# Reading a minibinder interface, change by change

The target is an NADPH-dependent FMN reductase-like domain-containing protein from Actinomycetota, possibly just one domain of it: MTINILAIGGSTRPGSSSEQALRVAGRGAEGAGAKVTYITGRDLMFPIYDTETPDRTESAQKFVAAIAATDGLIISTPGYHGGMSGMIKNALDYIEDLREGPRVYLDGMAVGCISVAYGWQATATTLLQTRVVAHALRAWPTPLGATVNASITKFSADGTTDDESVRTTLETVGRQVEQFATWSRK

The starting design is a 70-residue minibinder: SNDDLDTPDGRKEAAELFDLYMWAIEEYDDDSLKYKYKFFKNSGGRTLYNRMIVAALLQMLKERGLKPPQ

A model of the two together, with the target as the first chain:
Amino acid sequence: MTINILAIGGSTRPGSSSEQALRVAGRGAEGAGAKVTYITGRDLMFPIYDTETPDRTESAQKFVAAIAATDGLIISTPGYHGGMSGMIKNALDYIEDLREGPRVYLDGMAVGCISVAYGWQATATTLLQTRVVAHALRAWPTPLGATVNASITKFSADGTTDDESVRTTLETVGRQVEQFATWSRK
Amino acid sequence: SNDDLDTPDGRKEAAELFDLYMWAIEEYDDDSLKYKYKFFKNSGGRTLYNRMIVAALLQMLKERGLKPPQ
Repeated sequence: MTINILAIGGSTRPGSSSEQALRVAGRGAEGAGAKVTYITGRDLMFPIYDTETPDRTESAQKFVAAIAATDGLIISTPGYHGGMSGMIKNALDYIEDLREGPRVYLDGMAVGCISVAYGWQATATTLLQTRVVAHALRAWPTPLGATVNASITKFSADGTTDDESVRTTLETVGRQVEQFATWSRK
Repeated sequence: SNDDLDTPDGRKEAAELFDLYMWAIEEYDDDSLKYKYKFFKNSGGRTLYNRMIVAALLQMLKERGLKPPQ
């Protein structure tokens, strides 16, 4: 039985470090036997979440449907001003549409969390905020979260890195999401 | 009405959710479809969202010639 994992992240810049870090973690999940689907970059650029209207763009509707259907989630965000980017946080706000969904928010789901920023302090605060948001959405953040200091670690266009320590950490985050999903099926 | 499907707006919403869930599950393997069908069917959820994902999973199993699990 194949575990299906949704991987979301990146910035408005194509091929950003946050997107590439996400792909490394996704390969860790694939190495454990998962199938990984990606929604990245500007495909997460939705209108500001609005509780007063039911109207949604097609991309936002597809995102919410993918969240509802997935077995596990990996989130990668750049660190902007001490926390998640506005784009990633806004995308996560759309999970409010699942307050009465097939699974209330992310209940019973593991979430792998990745932060990418140009300083260790920024990576740490952004990772903590991301894990708090996942927890508030009733998810189980994986024991390992990944901080990536973009001033030190570089990624290739195909989502690989020569930084073995970062690669191993990212792959482990992905593997932990798959492992939790496998355990929860028993 | 106690059923969303008793109104035109509810029927439209149901059709849209069904199509979105068909899209979301179309790449899942046969075993994943069977597991998810059993999981959501047995969850006891009666919301339109739960009903439409169960309907989509059932339809996908039928299209693949598979027997829905008990």

The binder's first helix lies against a target helix bearing Q61, K62 and A65. The following loop and second helix meet target M1, T2, N4, K35, A69, D71 and R185. Another binder loop and the third helix face the target loop of E100, G101 and P102.

Every structure and outcome here is a computed prediction, plausible but untested by experiment. Each round compares a variant with the reference, meaning the best design so far, and every change is made in the binder.

## Round 1: G45N

Q: Binder G45, in the loop before the third helix, has no lasting contact with the target. Real talk, is G45N bad news for binding?

A: No, good news: predicted binding rises sharply. The asparagine hydrogen-bonds to the backbone of target G101 and P102, so its amide probably anchors one loop to the other. G45N enters the reference.

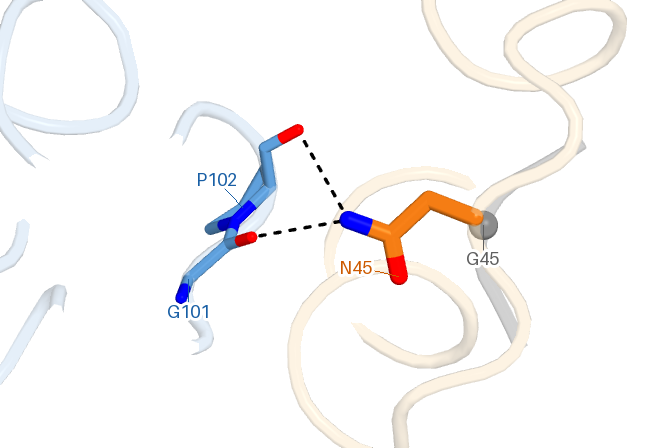
G45N beside target G101 and P102, with the old residue gray, the new side chain orange and the target's residues blue. Each close-up shows one of several predicted models, with close polar atoms joined by dashes; the text goes by what most predictions agree on, which may be fewer bonds.

## Round 2: L20D, Y28I and Y35D

Q: Binder L20, on the first helix, rests against target Q61 and K62. Loop residue Y28 touches target N4 and hydrogen-bonds to the A69 backbone, while Y35, on the second helix, meets target M1 and R185. Are L20D, Y28I and Y35D likely to strengthen binding?

A: No, they probably weaken it greatly, and the reference stands. The variant has no reliable placement on the target. Lost packing and the missing tyrosine hydroxyl could both contribute, but no single change can be blamed.

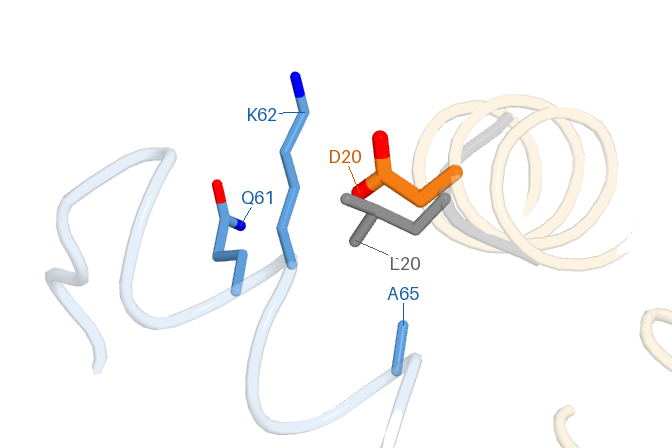
L20D near target Q61, K62 and A65, with the variant superimposed on the earlier design's pose.

## Round 3: L20W, Y28L and F39T

Q: Binder L20 lies against target Q61 and K62, and binder Y28 against target N4 and A69. On the second helix, F39 only grazes target R103. What do you predict L20W, Y28L and F39T do to target engagement?

A: Probably much weaker engagement, so none is kept. The bound arrangement is too uncertain to read. Leucine, like isoleucine, lacks a hydrogen-bonding side chain for position 28, though the bulky tryptophan or the threonine could also be responsible.

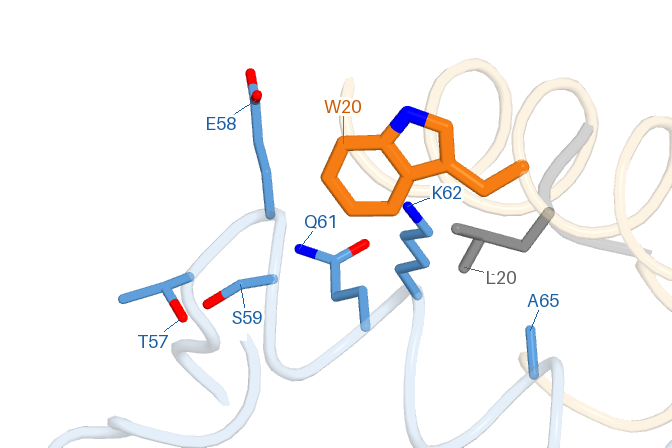
L20W with nearby target residues, including E58, Q61, K62 and A65.

## Round 4: Y49M

Q: Binder Y49, on the third helix, leans on target G101 and P102. What would you expect Y49M to do to the strength of binding, if anything?

A: Probably strengthen it, and Y49M joins the reference. Methionine touches the same residues, so the contacts alone do not explain the gain. Its flexible chain may fit the target loop more comfortably than a rigid ring.

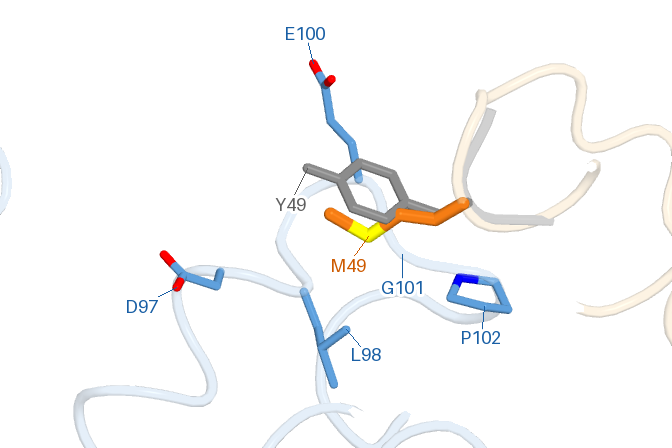
Y49M facing target D97, L98, E100, G101 and P102.

## Round 5: Y21V and M49W

Q: Binder Y21, on the first helix, covers target A65, and binder M49 meets target G101 and P102. Are Y21V and M49W bad news for binding?

A: Yes, predicted binding suffers badly, and both are dropped. No dependable complex emerges. Valine may be too short to cover the target helix, or tryptophan too bulky beside the loop, but this round cannot separate the two.

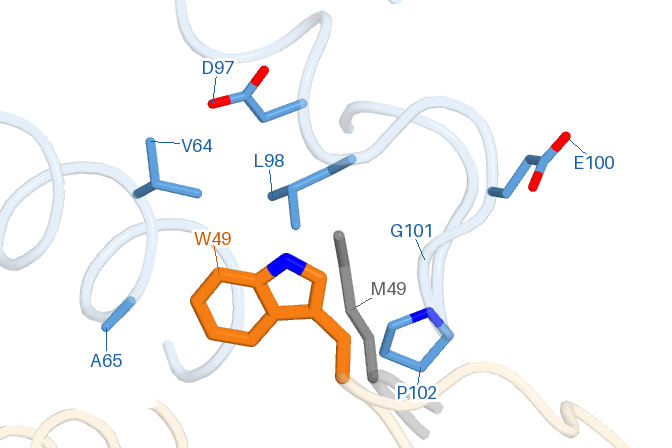
M49W amid target residues including A65, D97, G101 and P102.

## Round 6: E16K and A24I

Q: On the binder's first helix, E16 has no regular partner, while A24 sits against target A65. Are E16K and A24I likely to strengthen binding?

A: No, they probably weaken it severely, so the reference holds. The lysine brushes target Q61, and the isoleucine reaches target A65 and A66. Binder Y21 slides from target A65 to A68 and A69, while binder W23 and M49 lose target K62 and P102, respectively. A branched side chain may be pushing closely fitted helices out of register, although A24I is not tested alone.

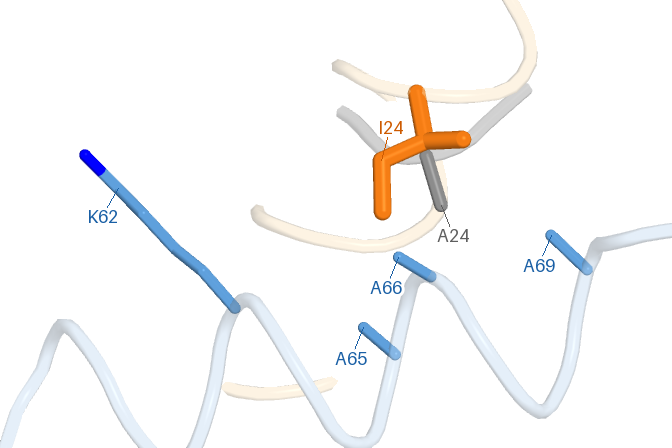
A24I opposite target K62, A65, A66 and A69.

## Round 7: N45M

Q: Binder N45 hydrogen-bonds to the backbone of target G101 and P102. Can you predict the consequence of N45M for target engagement?

A: Probably far weaker engagement, and N45 stays. Methionine lies against the same residues without hydrogen-bonding, and packing elsewhere is reshuffled. Since glycine and methionine both fare much worse than asparagine, polar bonding to the target backbone seems to matter more here than filling space.

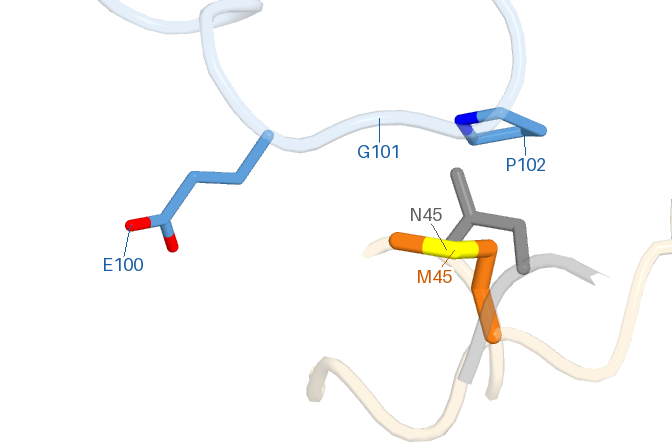
N45M alongside target E100, G101 and P102.

## Round 8: D29E and T47I

Q: In the binder's loops, D29 hydrogen-bonds to the side chain and backbone of target T2, while T47 touches target E100 and bonds to its backbone. What would you expect D29E and T47I to do to binding?

A: Probably weaken it a great deal, so neither is retained. The binder cannot be positioned with confidence. Glutamate may overshoot a short-range hydrogen bond, and isoleucine has no hydroxyl to offer; either could matter.

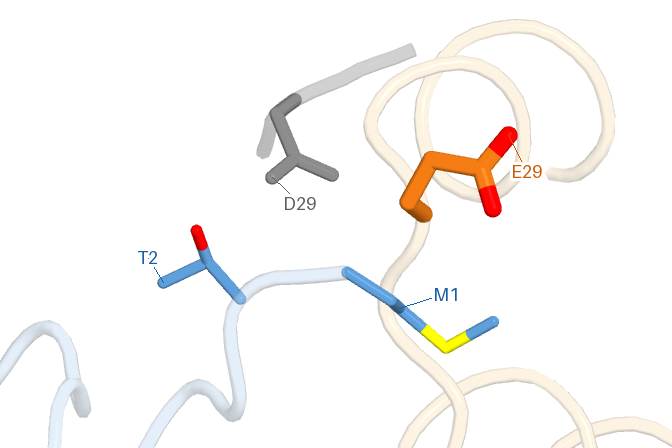
D29E near target M1 and T2, with the variant overlaid on the earlier design's pose.

## Round 9: T47S

Q: Binder T47 both nestles against target E100 and hydrogen-bonds to its backbone. Frankly, is T47S bad news for binding?

A: No, the predicted news is neutral, and the reference keeps T47. Serine preserves the hydrogen bond but gives up the packing, which suggests that threonine's methyl group contributes little.

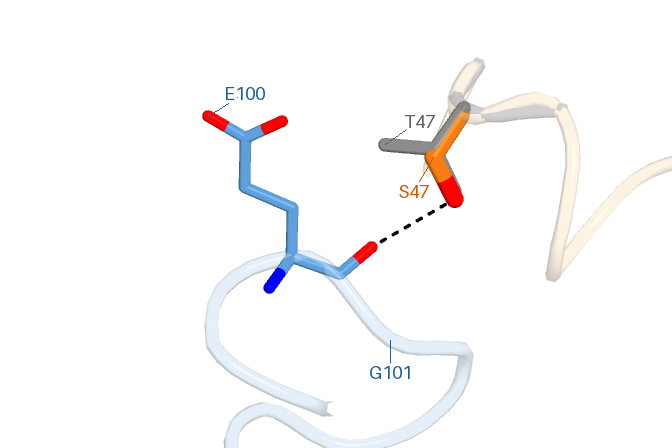
T47S next to target E100 and G101.

## Round 10: L20K and Y28Q

Q: Binder L20 contacts target Q61 and K62, while binder Y28 contacts target N4 and bonds to the A69 backbone. Are L20K and Y28Q likely to strengthen binding?

A: Yes, likely, and both enter the reference. Lysine keeps leucine's partners, reaches target E58 and hydrogen-bonds to target Q61, as binder E16 now does too. Glutamine retains the contact with target N4 and the bond to A69, though binder I53 loses target A69 and P102. Both new side chains combine length with a polar tip, which may suit this partly polar surface, but neither earns separate credit.

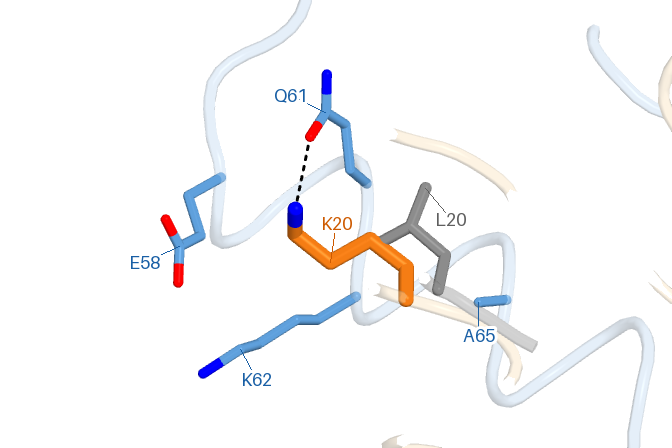
L20K with target E58, Q61, K62 and A65.

## Round 11: E16R

Q: Binder E16 now touches and hydrogen-bonds to target Q61. What consequence do you predict for target engagement with E16R?

A: Probably much weaker engagement, so the reference is unchanged. Arginine finds no stable partner, binder K20 loses its bond to target Q61, and binder N45 loses its bond to target G101. One possible cause is repulsion between binder R16 and K20, positive charges about a helical turn apart.

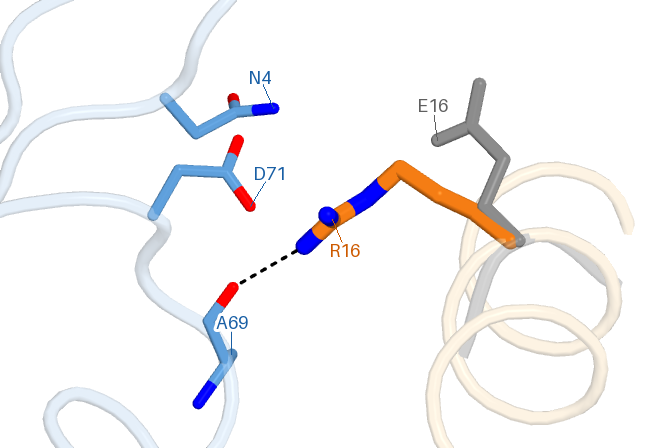
E16R, with target N4, A69 and D71 drawn and the old binder superimposed on the new pose.

## Round 12: D31L, Y35Q and F40K

Q: Along the binder's second helix, D31 touches target M1, Y35 touches target M1 and R185, and F40 covers target P102. What would you expect D31L, Y35Q and F40K to do to binding, if anything?

A: Probably weaken it drastically, and all are discarded. No trustworthy binding geometry results. Aromatic rings generally pack well against methionine and proline, so their removal is a plausible cause, though D31L may contribute.

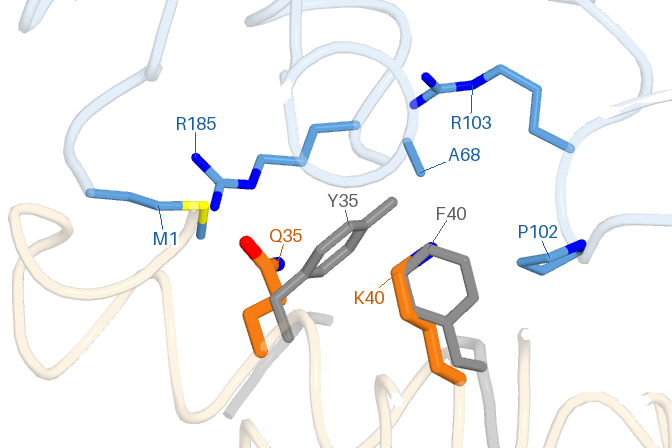
Y35Q and F40K among target M1, A68, P102, R103 and R185.

## Round 13: E16R, K20L and I53F

Q: Binder E16 and K20 both hydrogen-bond to target Q61, the lysine also touching target E58 and K62. On the third helix, I53 just skims target A68. Real talk, are E16R, K20L and I53F bad news for binding?

A: No, good news: predicted binding rises, and this variant becomes the reference. Arginine hydrogen-bonds to target Q61, leucine rests on target Q61 and K62, and phenylalanine spans target A69 and P102. Binder N45 shifts a backbone bond from target E100 to P102, binder T47 regains its bond to target E100, and binder K36 loses its bond to target A69.

Arginine may be tolerated because its neighbor at position 20 is now uncharged, and the ring may help bridge the target's helix and loop. The gain, however, belongs to the combination.

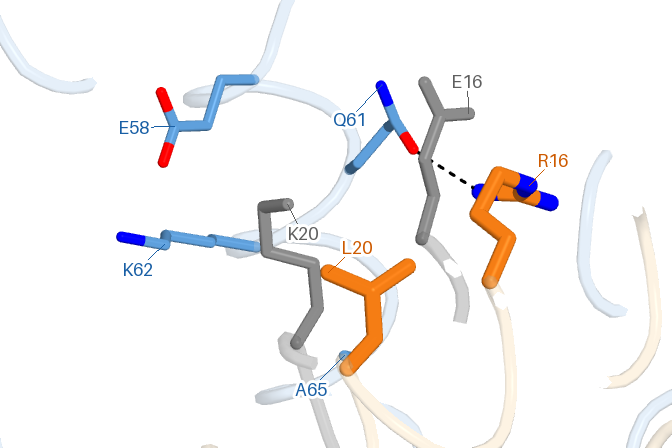
K20L and E16R beside target E58, Q61, K62 and A65.

## Round 14: M49R

Q: Binder M49 now lies along target E100 and G101. Is M49R likely to strengthen binding?

A: No, it is probably neutral, so M49 remains. Arginine keeps those contacts and adds a hydrogen bond to the backbone of target D97. Its flexible chain may stand in for methionine, with the cost of partly burying a charge offsetting the new bond.

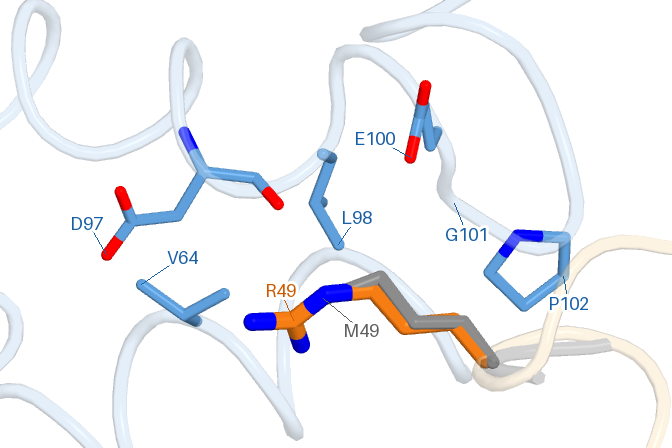
M49R near target residues including D97, E100 and G101.

## Round 15: I25M and Q28Y

Q: Binder I25, on the first helix, scarcely reaches target A69. Binder Q28 touches target N4 and bonds to the A69 backbone. What do you predict I25M and Q28Y do to target engagement?

A: Probably no change in engagement, and the reference stands. Both new side chains settle against target A69, and tyrosine preserves glutamine's contacts. Binder K36 regains its bond to target A69 but approaches the similarly charged target R103. Gains and costs may cancel, or glutamine and tyrosine may simply do the same job.

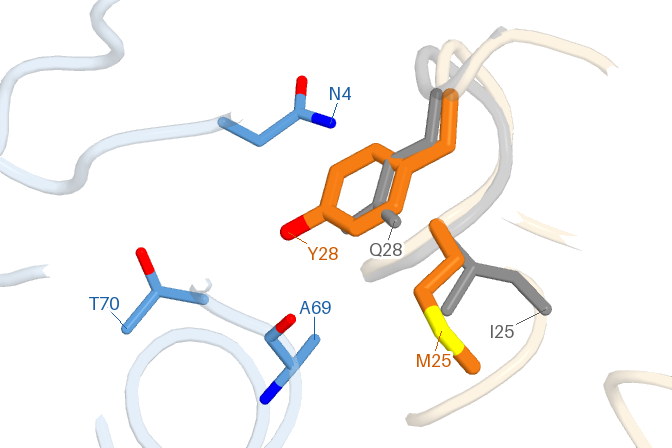
Q28Y and I25M by target N4, A69 and T70.

## The resulting design

The best design overall comes from round 13 and carries E16R, Y28Q, G45N, Y49M and I53F: SNDDLDTPDGRKEAARLFDLYMWAIEEQDDDSLKYKYKFFKNSGNRTLMNRMFVAALLQMLKERGLKPPQ

It is predicted to bind far better than the start, with a confidently modelled interface.

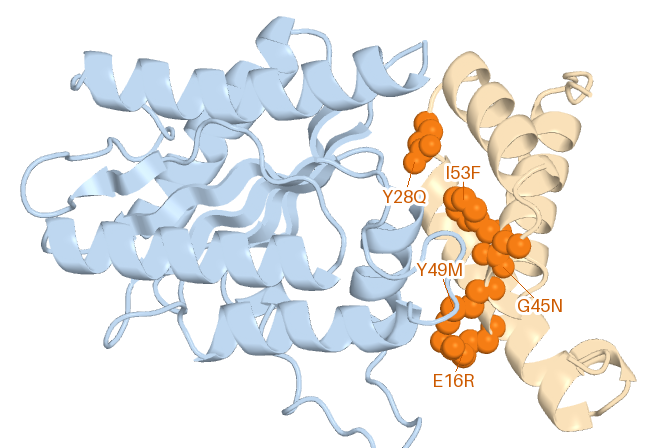
The whole final complex, with the target pale blue, the binder pale orange and side chains that differ from the start as orange spheres.

## What this target wants

The predictions favor hydrogen bonds to the target's exposed backbone. The clearest case is binder N45 against target G101 and P102, where glycine and methionine fall far short. At binder position 47, threonine or serine serves target E100. At position 28, glutamine or tyrosine reaches target A69.

Around these anchors, they favor a flexible methionine or arginine at binder position 49. Positions 16 and 20, facing target Q61, are best chosen together: E16 with K20 does well, as does R16 with L20 when accompanied by F53. The better designs also retain binder Y21 and small A24 against target A65, D29 against target T2, and aromatic Y35 and F40 against target M1 and P102, although that evidence comes only from combined changes.

The predictions argue against pairing binder R16 with K20 and, more tentatively, against enlarging A24 or stripping those aromatic rings. Above all, they discourage trading a side chain that bonds to the target backbone for a purely hydrophobic one.